# Fitting a nanobody to a loop and its flanking helices on a DUF2867 protein

The surface this nanobody covered centred on an exposed loop near the N-terminus of its target, a DUF2867 domain-containing protein from Pseudomonadota. A short helix led into the loop, a strand led out, and another helix lay alongside. Every structure and binding outcome here was predicted by computer, and none was measured.

Target sequence: MMKVIAAELPSHSALLKRVGALDFLDCYRVESVLEPRQAADIITDFPLWARSLIYVRNAITSPFGLSKNGPIAEDKVGFFPVESDSDSELIAGFNDKHLDFRVSVMSHQGHVYLATWVHPNNMAGTLYLNAILPFHIVIARNALMRVGSHCSRVRHEHLGKEKRS

Starting nanobody: QVQLQESGGGLVQAGGSLRLSCAASAALSSIGNVGWYRQAPGKERAAAAAAVGGVSKPAADSVKGRFTISRDNAKNTVYLQMNSLKPEDTAVYYCAANVYVPFFENYWGQGTQVTVSS

In silico complex, binder last:
């Protein structure tokens, strides 16, 4: 099992341009050689139990009138509109009435980093953030665990495919 | 509750330097992002510098290369080094920090006056 650990956001991340001193920012990493887009696809392909947590989160936030499905966009990873996509970093997310958020998926020195930035625009945004925070931690760490495991599985499938050819 | 206490302000001549300190009542390891804000007379409070994700960043081009934020976790203190000071840097400087445990919250210091004479 690949270990997911808390990490510092790499200093070259484009996410840093957005983050203020009063904003929420966390970051986790796992050993993986996946590129940012590949990792982001795994991260946003939620298992059934995580989807259940998302349903609970949405029910809690329903009285605040917050957006639950991000806006329509031509390029998405999961349900998140892609803001930028480079060889080293993919940033996705959107702005909402009560909070703005982005997730960053980075490949750096044999690791994949998953960072989350949230800027609460008002008290409702701050309350929402605090309500979803324990759900976020569980979902984010599991998503990176799946990234670490997927890299090993992909290597195994690739080797098997070459042998048959 | 986290308390932030600024010190190091005062009067300095243009071209001079000051180092502001912000002592925190809690370990900096439990504090997330930290920053310095300033409010000049008749103006809104604006960001001066921030330490975010372990990275120091200037908040505006007007202070780029002149202001540097740093952290000393052993002393639970955040610093703002201000060099090449100009009269337009005159303001009350505030330390700010966020905390994630038990809840995400923002805290402010009381401010320290910096006056740069020509």
């Amino acid at each position: 099992m690949m270990k997911v650990i808390a990490a510092e956001l790499p200093s070259h991340s484009a996410l840093l341009k957005r983050v203020g001193a009063l904003d929420f920012l966390d970051c986790y990493r796992v050993e993986s050689v996946l590129e940012p887009r590949q990792a982001a696809d795994i991260i946003t392909d939620f298992p059934l139990w995580a989807r259940s947590l998302i349903y609970v989160r949405n029910a809690i936030t329903s009285p605040f009138g917050l957006s639950k499905n991000g806006p329509i966009a031509e390029d998405k990873v999961g349900f998140f509109p892609v803001e930028s996509d480079s060889d080293s970093e993919l940033i996705a997310g959107f702005n909402d009435k009560h909070l703005d958020f982005r997730v960053s998926v980075m490949s750096h020195q044999g690791h994949v980093y998953l960072a989350t930035w949230v800027h609460p625009n008002n008290m409702a945004g701050t309350l929402y953030l605090n309500a979803i925070l324990p759900f976020h931690i569980v979902i984010a760490r599991n998503a990176l665990m799946r990234v670490g495991s997927h890299c090993s599985r992909v290597r195994h499938e690739h080797l098997g495919k070459e042998k048959r050819s | 509750q986290v308390q932030l206490q600024e010190s190091g302000g005062g009067l300095v001549q243009a071209g001079g330097s000051l180092r502001l300190s912000c002592a925190a009542s809690a370990a900096l390891s439990s504090i997330g992002n930290v920053g310095w804000y300033r409010q000049a007379p008749g103006k809104e409070r604006a960001a001066a510098a921030a330490a975010v994700g372990g990275v120091s960043k200037p908040a505006a081009d007007s202070v780029k290369g002149r202001f540097t934020i740093s952290r000393d976790n052993a002393k639970n203190t955040v610093y703002l080094q201000m060099n090449s000071l100009k009269p337009e840097d005159t303001a009350v400087y505030y330390c700010a920090a966020n905390v994630y445990v038990p809840f995400f919250e923002n805290y402010w210091g009381q401010g320290t006056q910096v006056t740069v004479s020509s």

Numbering runs sequentially along each chain, without an antibody numbering scheme. Swaps always refer to the binder, and each step was made on the working design, the best one up to that point.

## CDR3 along the loop and strand

Swapping in N98A, Y100F and F103Y left the nanobody a stronger predicted binder. Its Asn98 had hydrogen-bonded to the backbone of target Ala21 and Asp23, whereas alanine rested against Leu22. Phe100 gave up tyrosine's bond to the target's Leu25 backbone but lay along Asp23, Phe24 and Leu25, and Tyr103 loosened its predecessor's contact with Asn130. Elsewhere, binder Ala96 reached Leu22 and Phe104 reached Pro120, while Val52 lost Leu16. Nonpolar contact may have outweighed the lost hydrogen bonds, though no swap was tested alone. All three entered the working design.

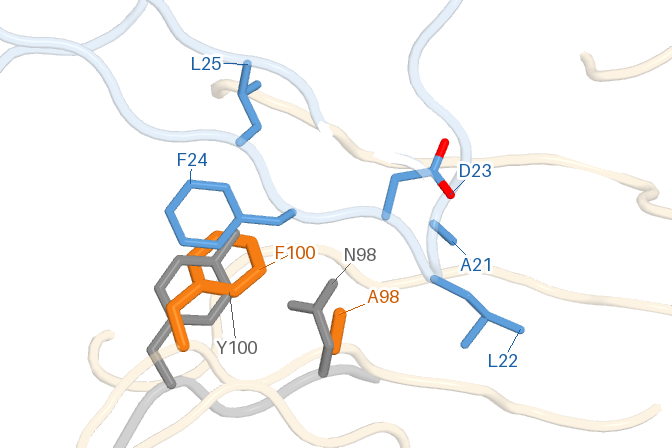
Y100F and N98A beside target Ala21 to Leu25, with old side chains gray, new ones orange and target residues blue. The close-ups each come from a single predicted structure, whose polar contacts are dashed; the text goes by what most predictions agree on, which may be fewer bonds.

Compared with that design, N33I, Y103S and F104L produced far looser predicted binding, with no dependable placement on the target. Isoleucine lacked the amide with which binder Asn33 could bond to the target's Asp23 backbone. Leucine shrank Phe104, which had nestled among target Asp23, Phe24, Pro120 and Leu129. Either loss seemed likelier to matter than that of Tyr103, which only grazed the target.

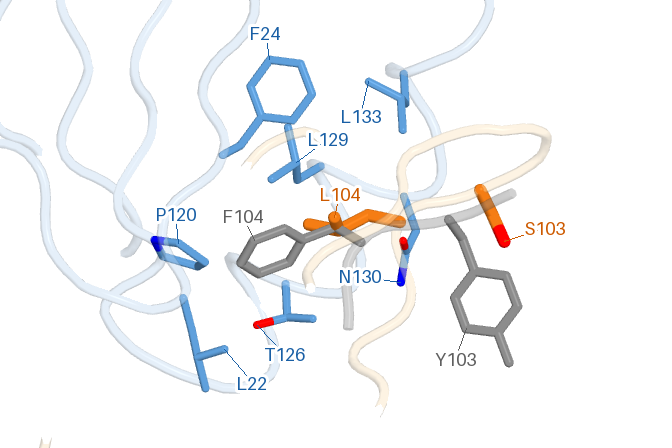
F104L and Y103S near target Phe24, Pro120, Leu129 and Asn130.

Next came G54I, A98F and N106F, and the predicted call was much reduced binding. The binder's position became uncertain. Its Gly54 had only brushed target Glu8, but Ala98 and Asn106 both sat against Leu22, with Asn106 also bonding to its backbone. Two new rings there plausibly overcrowded the site.

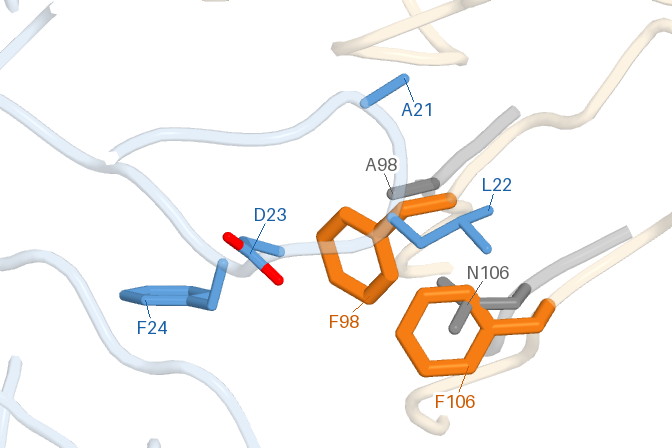
A98F and N106F laid onto the earlier design's pose, beside target Ala21 to Phe24.

Once G54R, A96L and F100D were introduced, the binder was expected to hold far more loosely. Its Arg54 still only skimmed target Glu8, despite their opposite charges, and Leu96 added Ala21 to alanine's contact with Leu22. Asp100 kept target Phe24 but lost Asp23 and Leu25. A short, charged side chain was probably a poor cover for this greasy strand.

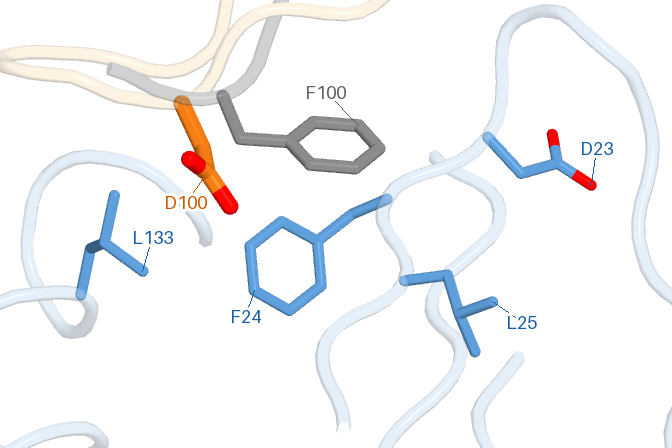
F100D beside target Asp23, Phe24 and Leu25.

## CDR2 and the start of the loop

Given G35F, K57V and A97F, the nanobody was predicted to bind far worse, and it settled in a different pose. Binder Lys57 had hydrogen-bonded to the backbone of target Leu16 and Val19, while valine simply leaned on Val19, Gly20 and Ala21. Neither new ring found a real partner: Phe35 hardly met target Ala21, and Phe97 lost alanine's faint touch on the loop. Lost bonds or added bulk could have caused the shift.

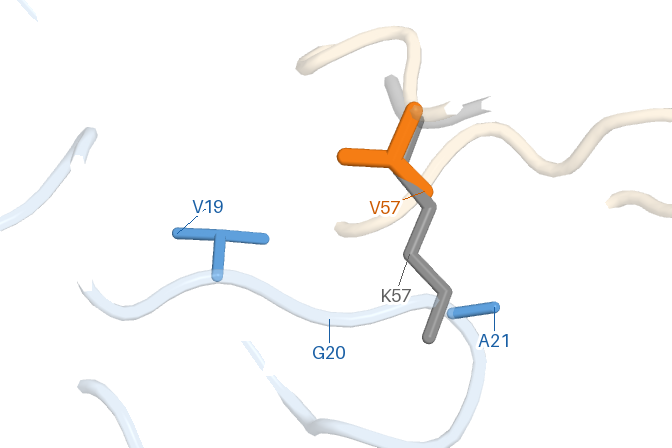
K57V near target Val19, Gly20 and Ala21, with the old binder laid onto the new pose.

The variant with V52I, V101R and E105A showed a gain in predicted affinity. Binder Val52 had touched only target Val19, but isoleucine, one carbon larger, spanned Leu16, Val19 and Gly20. The binder's Gly54 also gained a backbone hydrogen bond to Glu8. Positions 101 and 105 had no lasting target contact before or after, so better filling of the hydrophobic patch was the most visible explanation, although the change in charge could have contributed. All three swaps joined the working design.

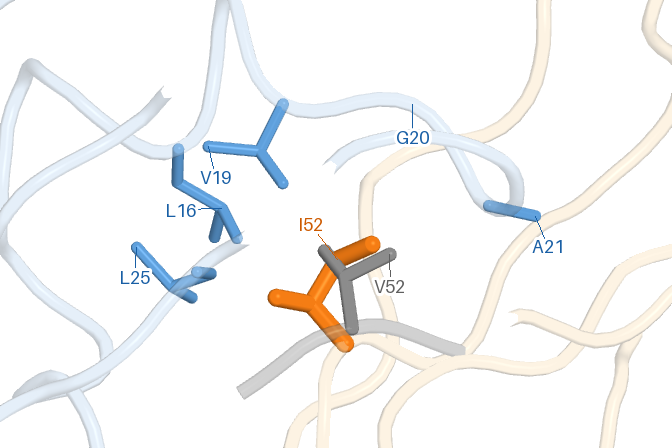
V52I beside target Leu16, Val19 and Gly20.

## The loop tip and its edges

Swapping in G35R, F100Y and Y103F made for a far weaker predicted binder that could not be placed reliably. The latter two swaps restored the starting residues, which had been compatible with binding at the target's strand and Asn130. Suspicion therefore fell on Arg35, a long, charged side chain where glycine had sat just off target Ala21.

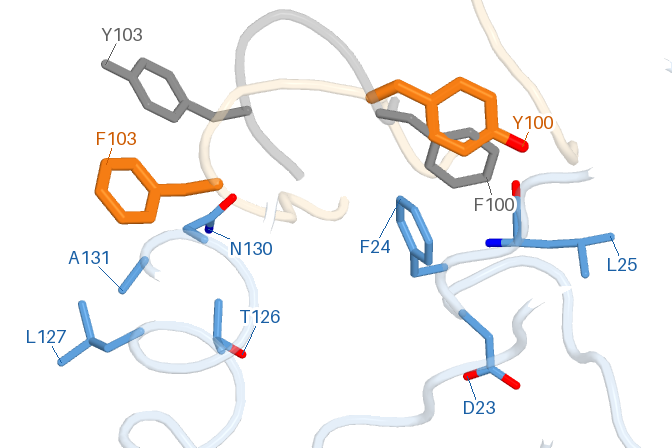
F100Y and Y103F laid onto the earlier design's pose, near target Phe24, Leu25 and Asn130.

Relative to the working design, G53W, P58D and N106G gave looser modelled binding. Binder Trp53 spread over target Glu8, Leu25 and Asp26, where glycine had scarcely reached Glu8, and position 58 stayed clear of the target. However, Gly106 lost asparagine's backbone bond and most of its contact with Leu22. Binder Tyr37 also lost Leu22, Ile52 lost Gly20, and Gly54 lost its bond to Glu8. New contact at the edge apparently did not make up for these losses.

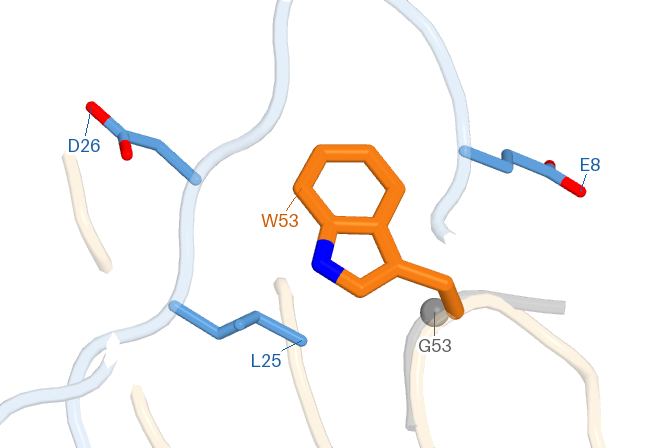
G53W beside target Glu8, Leu25 and Asp26.

## The pocket between strand and helix

For G53I, G54F and F104Q, the prediction was a steep drop in binding, with no trustworthy arrangement of the pair. Bulky residues replaced both binder glycines near target Glu8, possibly straining the turn that bonded to it. Glutamine meanwhile offered a polar amide to the largely nonpolar pocket that target Phe24, Pro120 and Leu129 formed around binder Phe104.

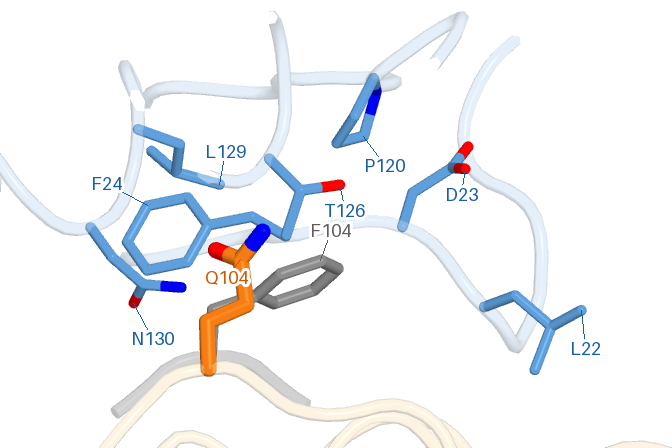
F104Q laid onto the earlier design's pose, near target Phe24, Pro120 and Leu129.

With N33L, K57L and F104R in place, computed binding was far looser and the binder's location unresolved. The leucines could not supply the side-chain hydrogen bonds of binder Asn33 and Lys57, which had reached the target backbone at Asp23 and at Lys17 and Val19, respectively. Arginine also brought a charge to the nonpolar pocket. Any of these could have been costly.

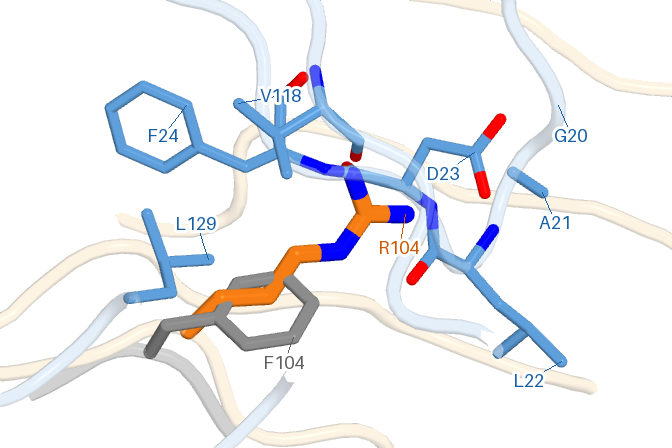
F104R laid onto the earlier design's pose, near target Asp23, Phe24 and Leu129.

A binder given I52S, P58E and F104I was likely, by the prediction, to bind far worse, and no clear docking emerged. Serine was too small and polar to mimic Ile52 on target Leu16 and Val19, and isoleucine removed the ring from the pocket. Binder Pro58 had made no steady contact, so the two hydrophobic sites were the likelier trouble.

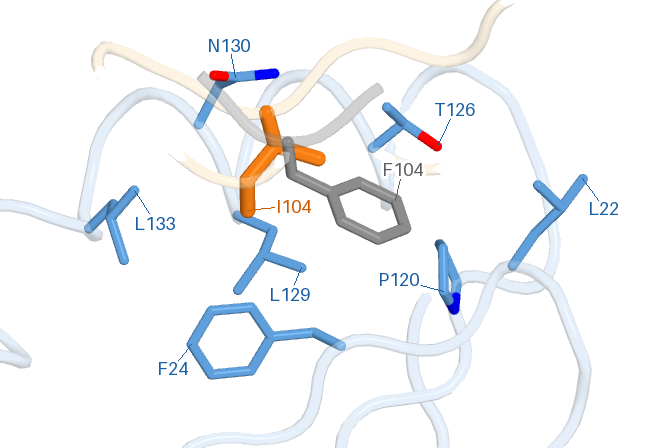
F104I near target Phe24, Pro120, Leu129 and Asn130.

The combination of S56T, F100Y and F104I brought a large loss in predicted affinity. Position 56 remained off the target, and binder Tyr100 bonded to the backbone of target Asp23 and Leu25 while touching Phe24. Ile104 kept Phe24, Leu129 and the backbone bond to Asn130, but traded Asp23 and Pro120 for contact with Asn130 and Leu133 on the helix. Binder Ile52 lost Gly20, and Asn106 its bond to Leu22. Being hydrophobic may not have been enough at 104 without the ring's shape.

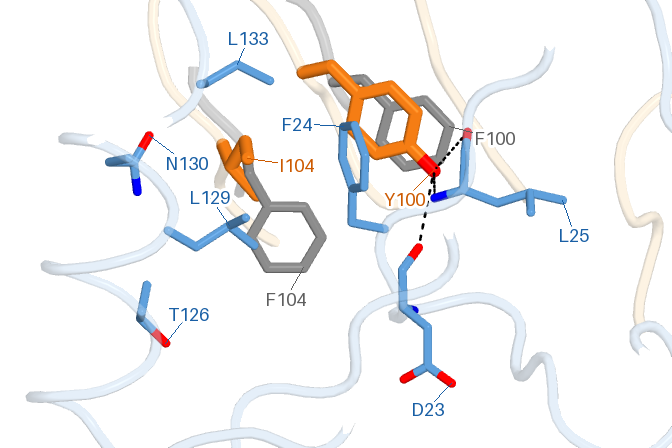
F104I and F100Y near target Asp23, Phe24, Leu25, Leu129 and Leu133.

## The binder face around Ala21

Swapping in G35R, I52V and P58A left a much weaker predicted binder with no well-defined pose. Valine shortened the side chain covering target Leu16, Val19 and Gly20, but earlier designs had tolerated it, and binder Pro58 had no regular partner. That again pointed to Arg35, perhaps too large for the space beside target Ala21.

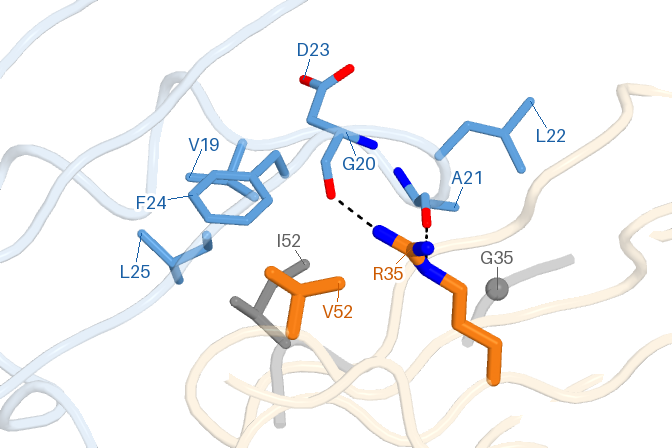
I52V and G35R beside the target stretch from Val19 to Leu25.

Set against the working design, A50Y, A97V and N106M produced far looser predicted binding. Binder Tyr50 pressed on target Gly20 and Ala21, where alanine had only grazed Ala21, while neighbouring Ile52 lost Gly20. Val97 remained marginal, and Met106 touched target Leu22 without asparagine's backbone bond. Crowding and the missing bond were both plausible causes.

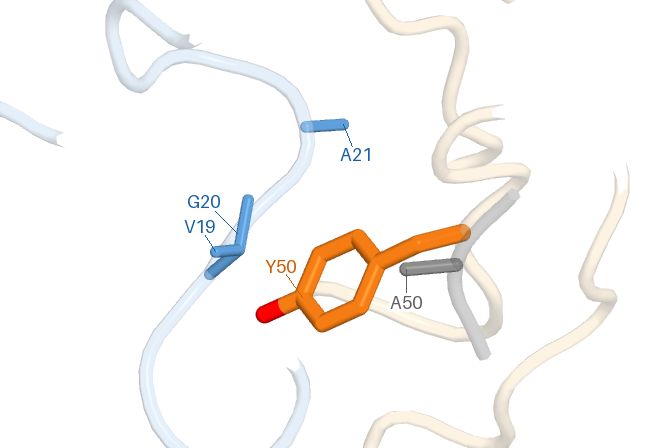
A50Y beside target Val19, Gly20 and Ala21.

## CDR3 from Leu22 to the helix

The predicted call on A98K, Y103V and F104H was sharply reduced binding. Binder Lys98 kept alanine's contact with target Leu22, bonded to its backbone and reached Asp23, but Asn106 lost its own bond to Leu22, and Ile52 lost Gly20. Val103 fell away from target Asn130. His104 touched just Phe24 and Leu133 and lost the backbone bond to Asn130, suggesting that a smaller, more polar ring sat poorly in the pocket.

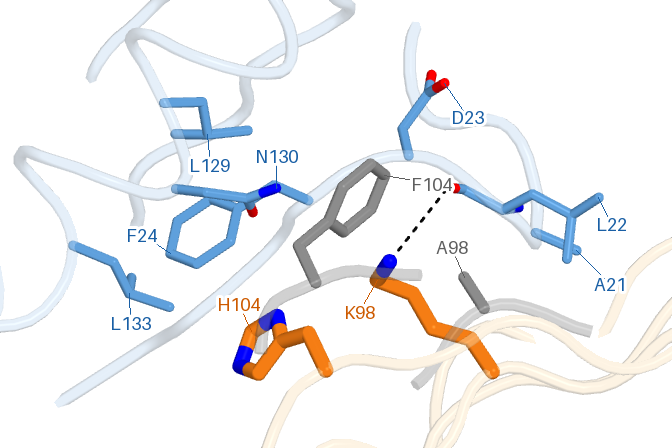
F104H and A98K near target Leu22, Asp23, Phe24 and Leu133.

Once it carried A96L, F100K and F104I, the nanobody was expected to bind far more loosely, and its placement was doubtful. Leucine added bulk beside target Leu22, lysine put a charge where binder Phe100 had covered Phe24 and Leu25, and isoleucine replaced the pocket ring. Both of these aromatic contacts with target Phe24 were thus removed together.

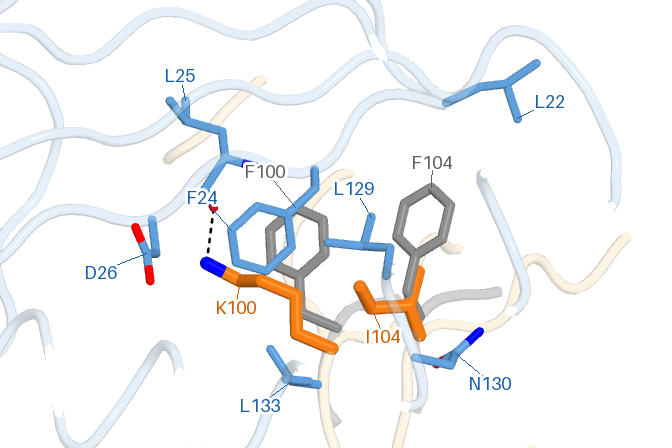
F104I and F100K near target Phe24, Leu25 and Leu129.

With G35S, F100M and F104I, the binder again looked likely to bind far worse, and no convincing complex was modelled. Serine was a modest addition near target Ala21. Methionine and isoleucine kept binder positions 100 and 104 nonpolar, which hinted that flat rings suited the surface around target Phe24 better, though Ser35 could not be excluded.

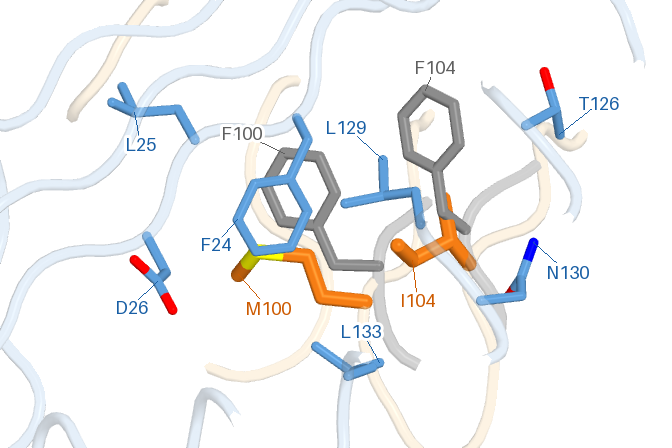
F104I and F100M near target Phe24, Leu25, Leu129 and Asn130.

## What this surface asked of a binder

The best design overall carried V52I, N98A, Y100F, V101R, F103Y and E105A. It was predicted to bind far better than the starting nanobody, with a confidently modelled interface.

Final nanobody: QVQLQESGGGLVQAGGSLRLSCAASAALSSIGNVGWYRQAPGKERAAAAAAIGGVSKPAADSVKGRFTISRDNAKNTVYLQMNSLKPEDTAVYYCAAAVFRPYFANYWGQGTQVTVSS

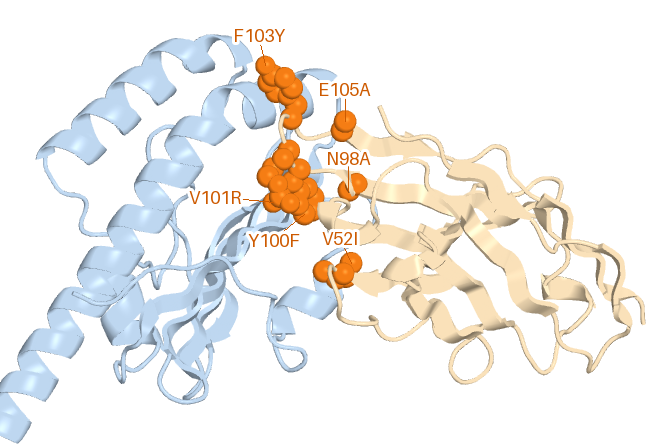
The whole final complex, with the target pale blue, the binder pale orange and side chains that differ from the start as orange spheres.

Because swaps came in groups, these preferences remained inferences. The predictions favored phenylalanine at binder position 100, over target Phe24 and Leu25, and at 104, among Phe24, Pro120 and Leu129, with Tyr103 alongside at Asn130. They favored isoleucine at 52 against target Leu16 and Val19. Around target Leu22, they favored small alanines at binder positions 96 and 98, next to framework Tyr37 and Trp108.

They also favored keeping binder Asn33, Lys57 and Asn106 as hydrogen-bond partners for the target's exposed backbone, and Gly54 beside Glu8. The things to avoid, by these predictions, were bulk at binder positions 35, 50 and 96 to 98, charge at 100, and giving up the phenylalanine at 104.